# Antibody Fv mutations against a bacterial thioesterase-like protein

The target was a thioesterase-like protein from bacteria, and the binder was an antibody Fv with a heavy chain (HC) and a light chain (LC). All structures and changes in binding were computed, not measured.

Target sequence: MSAGIAAPFDAYRDRVRAEWIDHNGHMNMGYYLVVFDWATDEFWRWIGLDDAHRRARRVTTFCLEAHVTYHREVREGDPLRFRTRLLAHDEKRVHFFHEMVHAEQAYLAATNEVLSLHVSQETRRGAPMAPEVLARLARIQAAHDALPRPAQVGRTMGLGAGPTTR

Starting Fv: VH: EVQLQESGPSLVKPSQTLSLTCSVTGDSITRNFWNWIRKFPGNKLEYMGYISYNGKTNYNPSLKSRISITRDTSKNQYYLQLNSVTTEDTATYYCARWNMLPMFDYWGQGTTLTVSS VL: DVLMTQTPLSLPVSLGDQASISCRSSQSYGESAPRNHLEWYLQKPGQSPKLLIYKASSLFSGVPDRFSGSGSGTDFTLKISRVEAEDLGVYYCFQSYERSYTFGAGTKLELK

Folding the sequences together gives this model.
């Protein structure tokens, strides 16, 4: 059932660009979201929601909610590796989680927990994903359910928040 | 609607500095990235560099010793200077906006600059 | 410097033909995902360049769906399913993955 499915999905690589760095030498907070959105695009392609599919079916996805946690800074030129796991899904929604990792030093730089909605462009409302996409999501879900749950998932902000600060 | 318009002289003598202005309307140059790109005779495009929303510059390494890109945020204009020009610098010069995604989504009409004695 | 090699340099077509334009990076180090830094532009006669495709395969707003882009790594392709007269001009790929950001040499799409 899960044989041959990457768990987690980890094919996306990039490097910290000069354009992402502010005048203080830190990666701009907003650029983390841009790059995480690119990790999401690679995940969509991997599950069968690529640009050709979207055009042919007149569908898109909307981000409903995104939570970013920042753990350790990165610098211009740093190699990045992304890991993506499917947390849950139904016929219209996908709940998934990205890790941004320094590819050489292997430290966790940031995470992004996302809830997305599959949308018909004709109706501008949530719509079921195609059967072949749902079948692939079911196989991915089975493979990813075996992964440990990330500590960052489901956390709320607060001064007394739990041990995820480590 | 975002619009970019190049202006400046059409003729510069060898060894002098070429100077061009890009005037921007419909967006603030304190957002996005503001680029210079040139097209040589024969249709080859060369990326020259940008000045960013926060004033940081990034230049094509082949031009780095000669190029300067500056801005005036009160006029919403940015500028190209290229020192020590030769006839190989004859080109049509474009200003272009590189948005945050990034992509060149708005271009000026271009201005042809000839380097000749 | 990264060279972007476009083939063909000239592509004569009849209206209604399919067209395919290739762009290949000279990058020898096997970069894993430069697609997010790869774009296609069209310059029609007498006009400035216009964006067609960004992130290798995403159509820019207003671009007809007869255009498509694909590729990853070092090899990228733009396709036109049925060429129309408004599609004629010079096509350029652009990469911003490696410094010195570079355009391909261009492919002139022209009538036979």
């Amino acid at each position: 059932m899960s044989a041959g499915i990457a768990a987690p999905f980890d094919a996306y690589r990039d490097r910290v660009r000069a354009e992402w760095i502010d005048h203080n030498g830190h990666m701009n907070m907003g650029y983390y979201l841009v790059v995480f959105d690119w990790a999401t695009d690679e995940f969509w392609r991997w599950i069968g929601l690529d640009d050709a599919h979207r055009r042919a079916r007149r569908v898109t996805t909307f981000c409903l909610e995104a939570h970013v946690t920042y753990h350790r800074e990165v610098r211009e030129g740093d190699p990045l590796r992304f890991r993506t796991r499917l947390l849950a899904h139904d016929e219209k929604r996908v709940h998934f989680f990205h890790e941004m990792v320094h590819a050489e030093q292997a430290y966790l730089a940031a995470t992004n927990e996302v809830l997305s909605l599959h949308v018909s462009q004709e109706t501008r409302r949530g719509a079921p994903m195609a059967p072949e996409v749902l079948a692939r999501l079911a196989r991915i879900q089975a493979a990813h359910d075996a992964l440990p749950r990330p500590a960052q998932v489901g956390r709320t902000m607060g001064l007394g928040a739990g041990p995820t600060t480590r | 609607e975002v619009q970019l318009q190049e202006s400046g002289p059409s003729l510069v003598k060898p060894s002098q500095t070429l100077s061009l202005t890009c005037s921007v309307t419909g967006d603030s140059i304190t957002r996005n990235f503001w680029n210079w790109i040139r097209k040589f005779p024969g249709n080859k495009l060369e990326y020259m560099g940008y000045i960013s929303y926060n004033g940081k510059t990034n230049y094509n390494p082949s031009l780095k010793s000669r190029i300067s890109i500056t801005r005036d945020t009160s006029k919403n204009q940015y500028y190209l200077q290229l020192n020590s020009v030769t006839t190989e610098d004859t080109a049509t010069y474009y200003c272009a906006r590189w948005n945050m995604l990034p992509m060149f989504d708005y271009w000026g009409q271009g201005t042809t600059l000839t380097v000749s004695s | 410097d990264v060279l972007m090699t476009q083939t063909p340099l000239s592509l004569p077509v009849s209206l209604g033909d399919q067209a395919s334009i290739s762009c290949r990076s000279s990058q020898s180090y096997g970069e894993s995902a430069p697609r997010n830094h790869l774009e296609w532009y069209l310059q029609k006669p007498g006009q400035s360049p216009k964006l067609l495709i960004y992130k290798a395969s995403s159509l820019f707003s207003g671009v007809p769906d007869r255009f498509s882009g694909s590729g990853s790594g070092t090899d990228f392709t733009l396709k036109i399913s049925r060429v129309e007269a408004e599609d004629l001009g010079v096509y350029y790929c652009f990469q911003s993955y490696e410094r010195s950001y570079t355009f391909g040499a261009g492919t002139k799409l022209e009538l036979k």

The site spanned strand residues R13 to R15, loop residues including Y12, R17 and E76, and helical residues including E19, Y31, V34, W38 and D51, mixing charged and hydrophobic side chains. Binder residues are marked HC or LC and numbered sequentially along each chain, and unmarked residues belong to the target. Each mutant was built on and compared with the template, the best design up to that point.

## HC P102M + LC N36V

HC P102, in CDR-H3, lay against W38, while LC N36, in CDR-L1, touched W38 and hydrogen-bonded to Y12. Relative to the starting design, the mutant was predicted to improve binding, and it became the template.

HC M102 reached R17, E19, W20 and W38, and LC V36 made nonpolar contact with Y12 and W38. Hydrophobic side chains probably suited this aromatic patch, though neither mutation was tested alone.

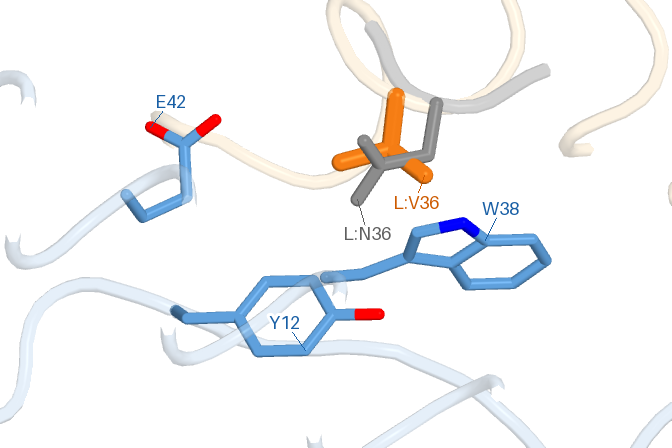
LC N36V beside target Y12, W38 and E42, with the old side chain gray, the new one orange and target residues blue. In every panel, a dashed line is a polar contact in that particular model; the text follows the consensus of the predictions, so the two can differ.

## HC M100W

HC M100, in CDR-H3, rested on Y31 and hydrogen-bonded to it through the backbone. Predicted binding after the mutation was better than that of the template, so it was carried forward.

HC W100 kept the backbone bond and settled against V34, where its broad ring may have buried more hydrophobic surface. CDR-L1 contacts also shifted: LC S32 left Y12 and E42, LC P34 met Y12 and D14, and LC E31 gained a salt bridge with R15.

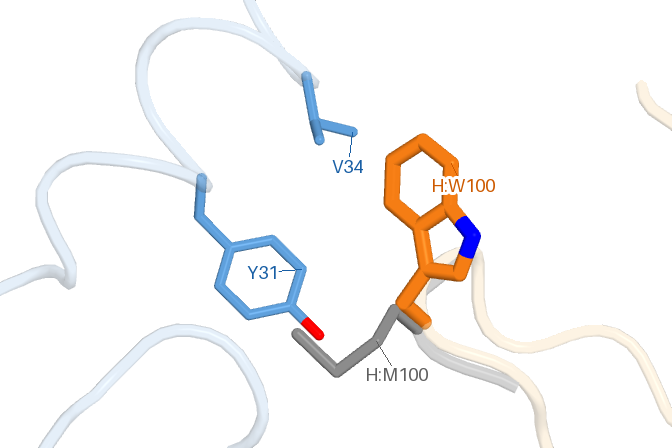
HC M100W with target Y31 and V34.

## HC F33H + HC N58V

HC F33, in CDR-H1, lay against E19, and HC N58, in CDR-H2, only grazed A18 and E19. Against the template, this mutant was predicted to bind much more weakly.

HC H33 stayed on E19 and added a hydrogen bond to Y31, while HC V58 just brushed A18. The HC K56 bond to A18 and the LC E31 salt bridge disappeared, losses that may have outweighed the new bond.

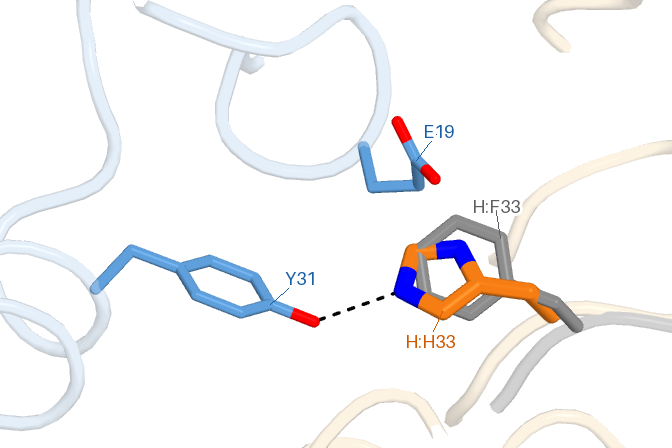
HC F33H with target E19 and Y31.

## HC Y50V + LC R35Y

HC Y50, in CDR-H2, leaned on E19 and hydrogen-bonded to it. LC R35, in CDR-L1, touched E42 and the like-charged R45. Modelled binding after these mutations was sharply reduced.

The complex could not be modelled reliably, so its contacts offered no explanation. Valine could not have supplied the tyrosine's hydroxyl.

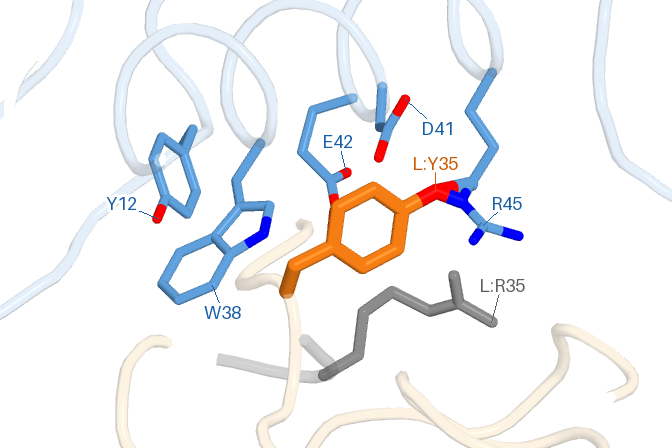
LC R35Y with target Y12, W38, D41, E42 and R45.

## HC K56R + LC R35I

HC K56, in CDR-H2, hydrogen-bonded to the A18 backbone, and LC R35 sat against E42 and R45. The pair pushed predicted binding steeply downward.

HC R56 traded the backbone bond for a salt bridge with E76. LC I35 removed the like-charge pairing but no longer touched E42, and LC E31 and LC P34 lost their contacts. A disturbed CDR-L1 may have cost more than the better charge match returned.

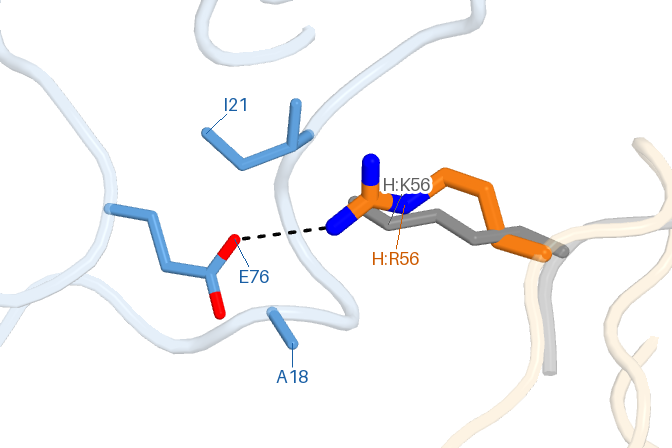
HC K56R with target A18, I21 and E76.

## HC F33H + LC E98D

HC F33 contacted E19, while LC E98, in CDR-L3, lay along R15 and formed a salt bridge with it. Together the mutations were a strongly affinity-reducing change in the prediction.

The shorter LC D98 kept the bridge but lost the packing. HC H33 again bonded to Y31, but HC Y50 lost its bond to E19. Both mutants containing HC H33 fared poorly, which cast suspicion on it without isolating it.

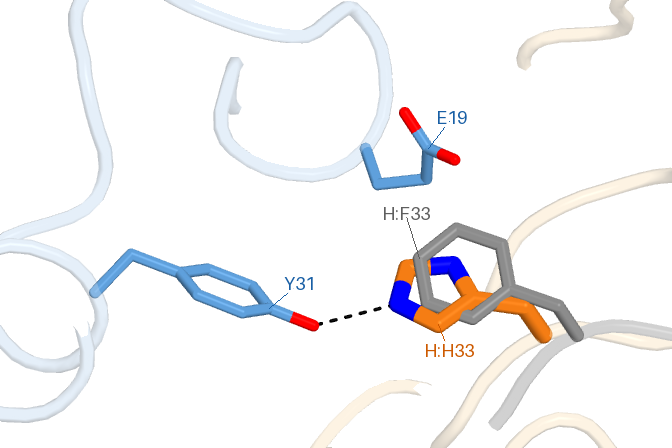
HC F33H with target E19 and Y31.

## LC R99S

LC R99, in CDR-L3, formed a salt bridge with E76. The predicted effect of the mutation was to reduce binding.

LC S99 made no lasting contact, and CDR-L1 rearranged its contacts. Serine was probably too short, as well as uncharged, to engage E76.

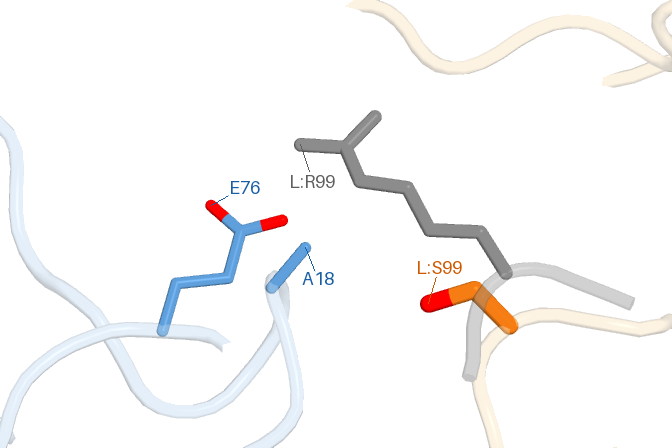
LC R99S with target A18 and E76.

## HC F33Y + HC K56Y

HC F33 rested on E19, and HC K56 bonded to the A18 backbone. Computed binding of the mutant was far worse than that of the template.

No dependable binding geometry emerged, leaving the cause unresolved.

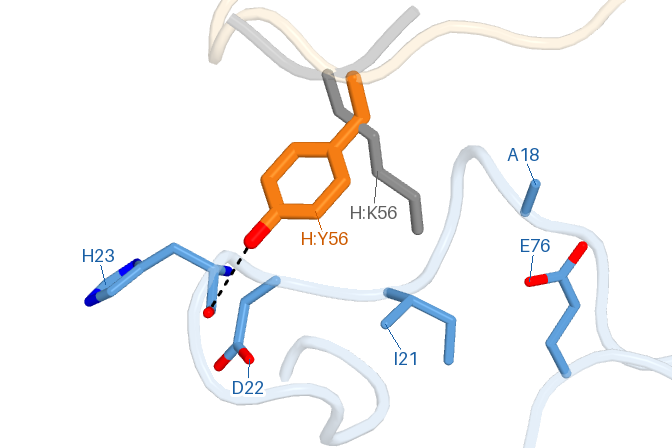
HC K56Y with target A18, I21, D22, H23 and E76.

## LC Y101N

LC Y101, in CDR-L3, hydrogen-bonded to E19. The mutant was expected to bind far more weakly than the template.

LC N101 only skimmed R17, and LC P34 came away from Y12 and D14. Although asparagine can donate hydrogen bonds, it apparently lacked the reach to meet E19.

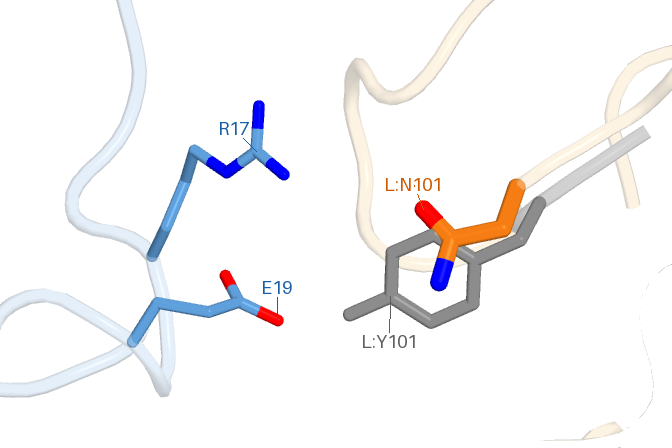
LC Y101N with target R17 and E19.

## LC S96F

LC S96, in CDR-L3, hydrogen-bonded to R17 through both backbone and side chain. Binding to the target was reduced in the prediction.

LC F96 kept the backbone bond and lay against R17. Neighboring residues gained bonds to R17, but HC W100 moved from V34 to N28. The missing hydroxyl probably mattered, and the bulk may have displaced other contacts.

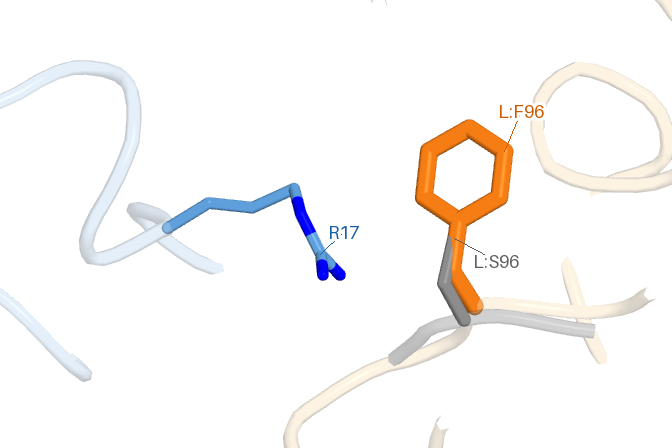
LC S96F with target R17.

## HC Y50P

HC Y50 both touched and hydrogen-bonded to E19. The mutation moved modelled binding downward.

HC P50 had no stable contact, and HC W98 also lost E19. Proline, with neither ring reach nor a donor group, likely left this glutamate less well enclosed.

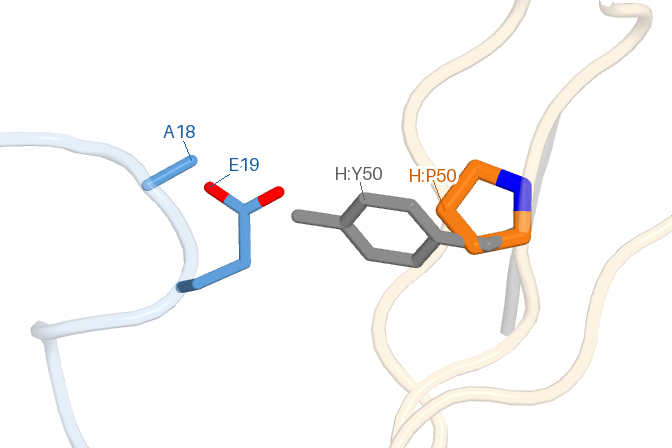
HC Y50P with target A18 and E19.

## HC Y50F + LC Y97K

HC Y50 bonded to E19, and LC Y97, in CDR-L3, lay against R15. This combination was predicted to lower affinity greatly.

HC F50 still touched E19 but could not hydrogen-bond to it. LC K97 left R15 and hardly reached R17. The lost hydroxyl and a positive charge near two arginines could both have contributed.

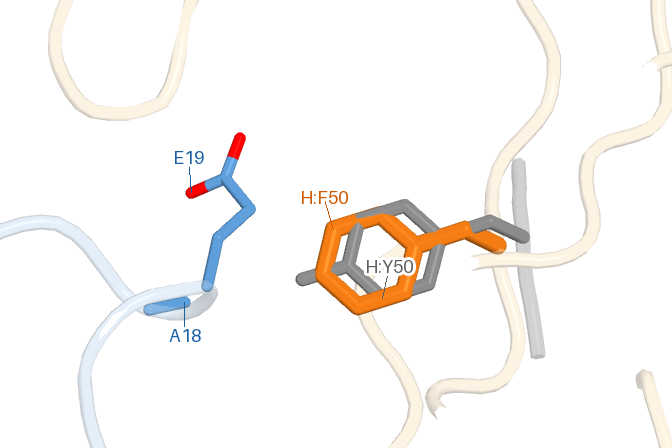
HC Y50F with target A18 and E19.

## LC S96A

The LC S96 hydroxyl and backbone both bonded to R17. Relative to the template, the mutation reduced predicted binding.

LC A96 retained only the backbone bond. Since both a small and a large replacement fell short, the hydroxyl itself appeared to matter.

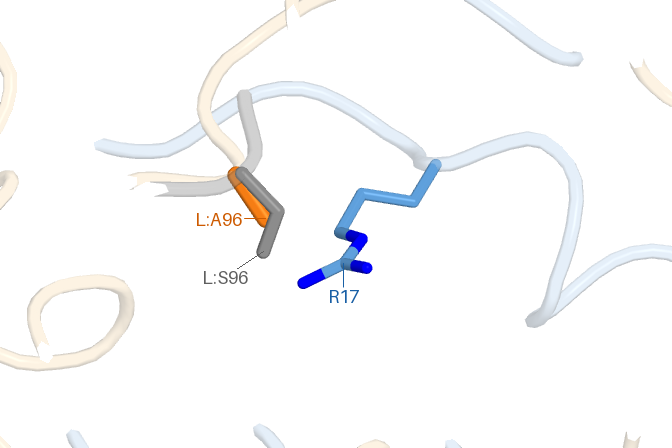
LC S96A with target R17.

## LC H37V

LC H37, in CDR-L1, hydrogen-bonded to D14 and R17 and touched D14 and W38. Predicted binding was much worse than the template's.

LC V37 merely brushed R17, and LC S58 lost its bond to D51. Histidine can both donate and accept hydrogen bonds, which probably let it link an acid and a base as valine could not.

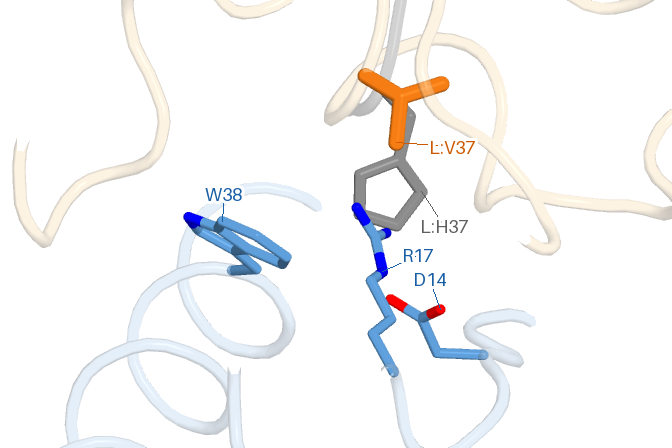
LC H37V with target D14, R17 and W38.

## LC S96V + LC Y97W

LC S96 bonded to R17, and LC Y97 rested on R15. Compared with the template, the mutant bound far more weakly in the model.

LC V96 lost even the backbone bond, and LC W97 found no consistent partner. HC Y50 lost its bond to E19 and HC W98 its contact there, suggesting that the added bulk unsettled the wider interface.

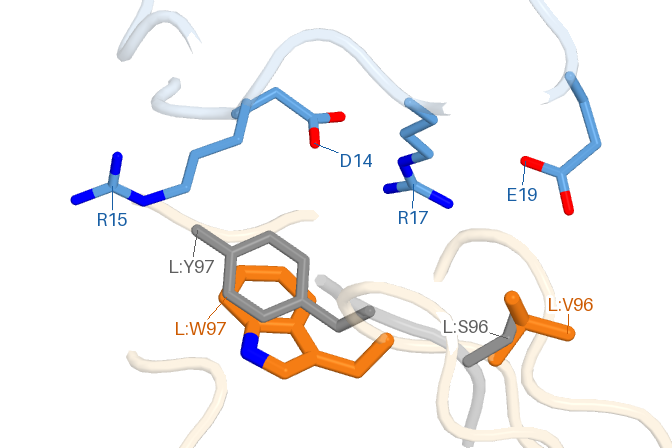
LC S96V + LC Y97W with target D14, R15, R17 and E19.

## HC Y50I

HC Y50 presented its ring and hydroxyl to E19. Computed binding after the mutation was reduced.

HC I50 scarcely touched E19, and new CDR-L2 contacts with D51 and R55 did not compensate. Every replacement tried here lacked the hydroxyl, a plausible shared cause.

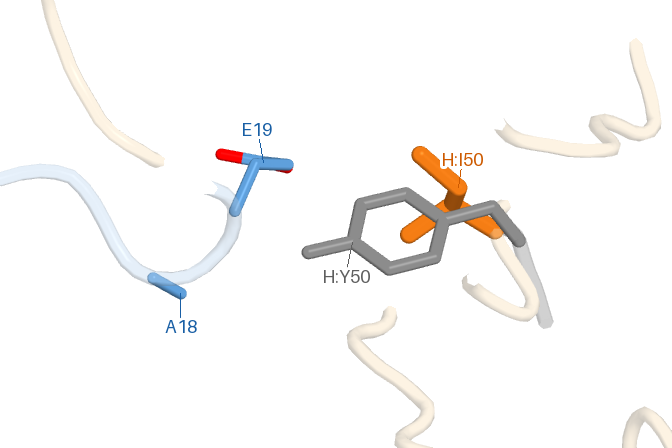
HC Y50I with target A18 and E19.

## HC M100W + HC P102M + LC N36V

The best design overall carried these three mutations. It was predicted to bind far better than the starting Fv, with a confidently modelled interface.

Final Fv: VH: EVQLQESGPSLVKPSQTLSLTCSVTGDSITRNFWNWIRKFPGNKLEYMGYISYNGKTNYNPSLKSRISITRDTSKNQYYLQLNSVTTEDTATYYCARWNWLMMFDYWGQGTTLTVSS VL: DVLMTQTPLSLPVSLGDQASISCRSSQSYGESAPRVHLEWYLQKPGQSPKLLIYKASSLFSGVPDRFSGSGSGTDFTLKISRVEAEDLGVYYCFQSYERSYTFGAGTKLELK

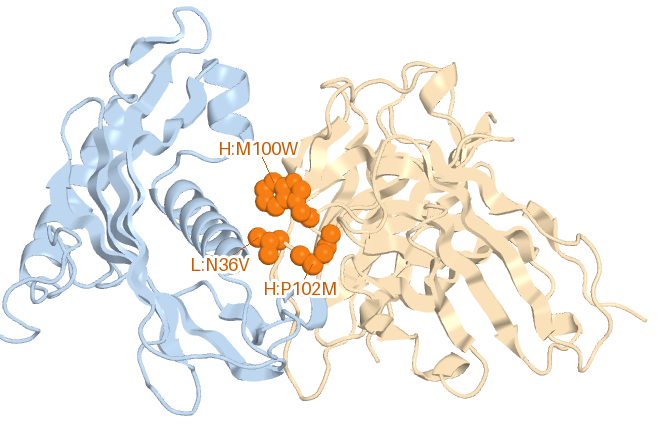
The final complex, with the target pale blue, the binder pale orange and side chains that differ from the start as orange spheres.

The predictions favored large hydrophobic side chains in CDR-H3: tryptophan at HC 100 against V34, and methionine at HC 102 near W20, the latter introduced together with valine at LC 36 against W38. Around the charged residues they favored polar groups with the right reach: tyrosines at HC 50 and LC 101 for E19, serine at LC 96 for R17, histidine at LC 37 for D14 and R17, and arginine at LC 99 for E76.

They also supported keeping HC F33, HC K56, LC R35, LC Y97 and LC E98, although these were changed only in pairs. The changes to avoid were removing the hydroxyls that met E19 and R17, shortening side chains that reached charged partners, and gaining one local contact at the expense of the surrounding network.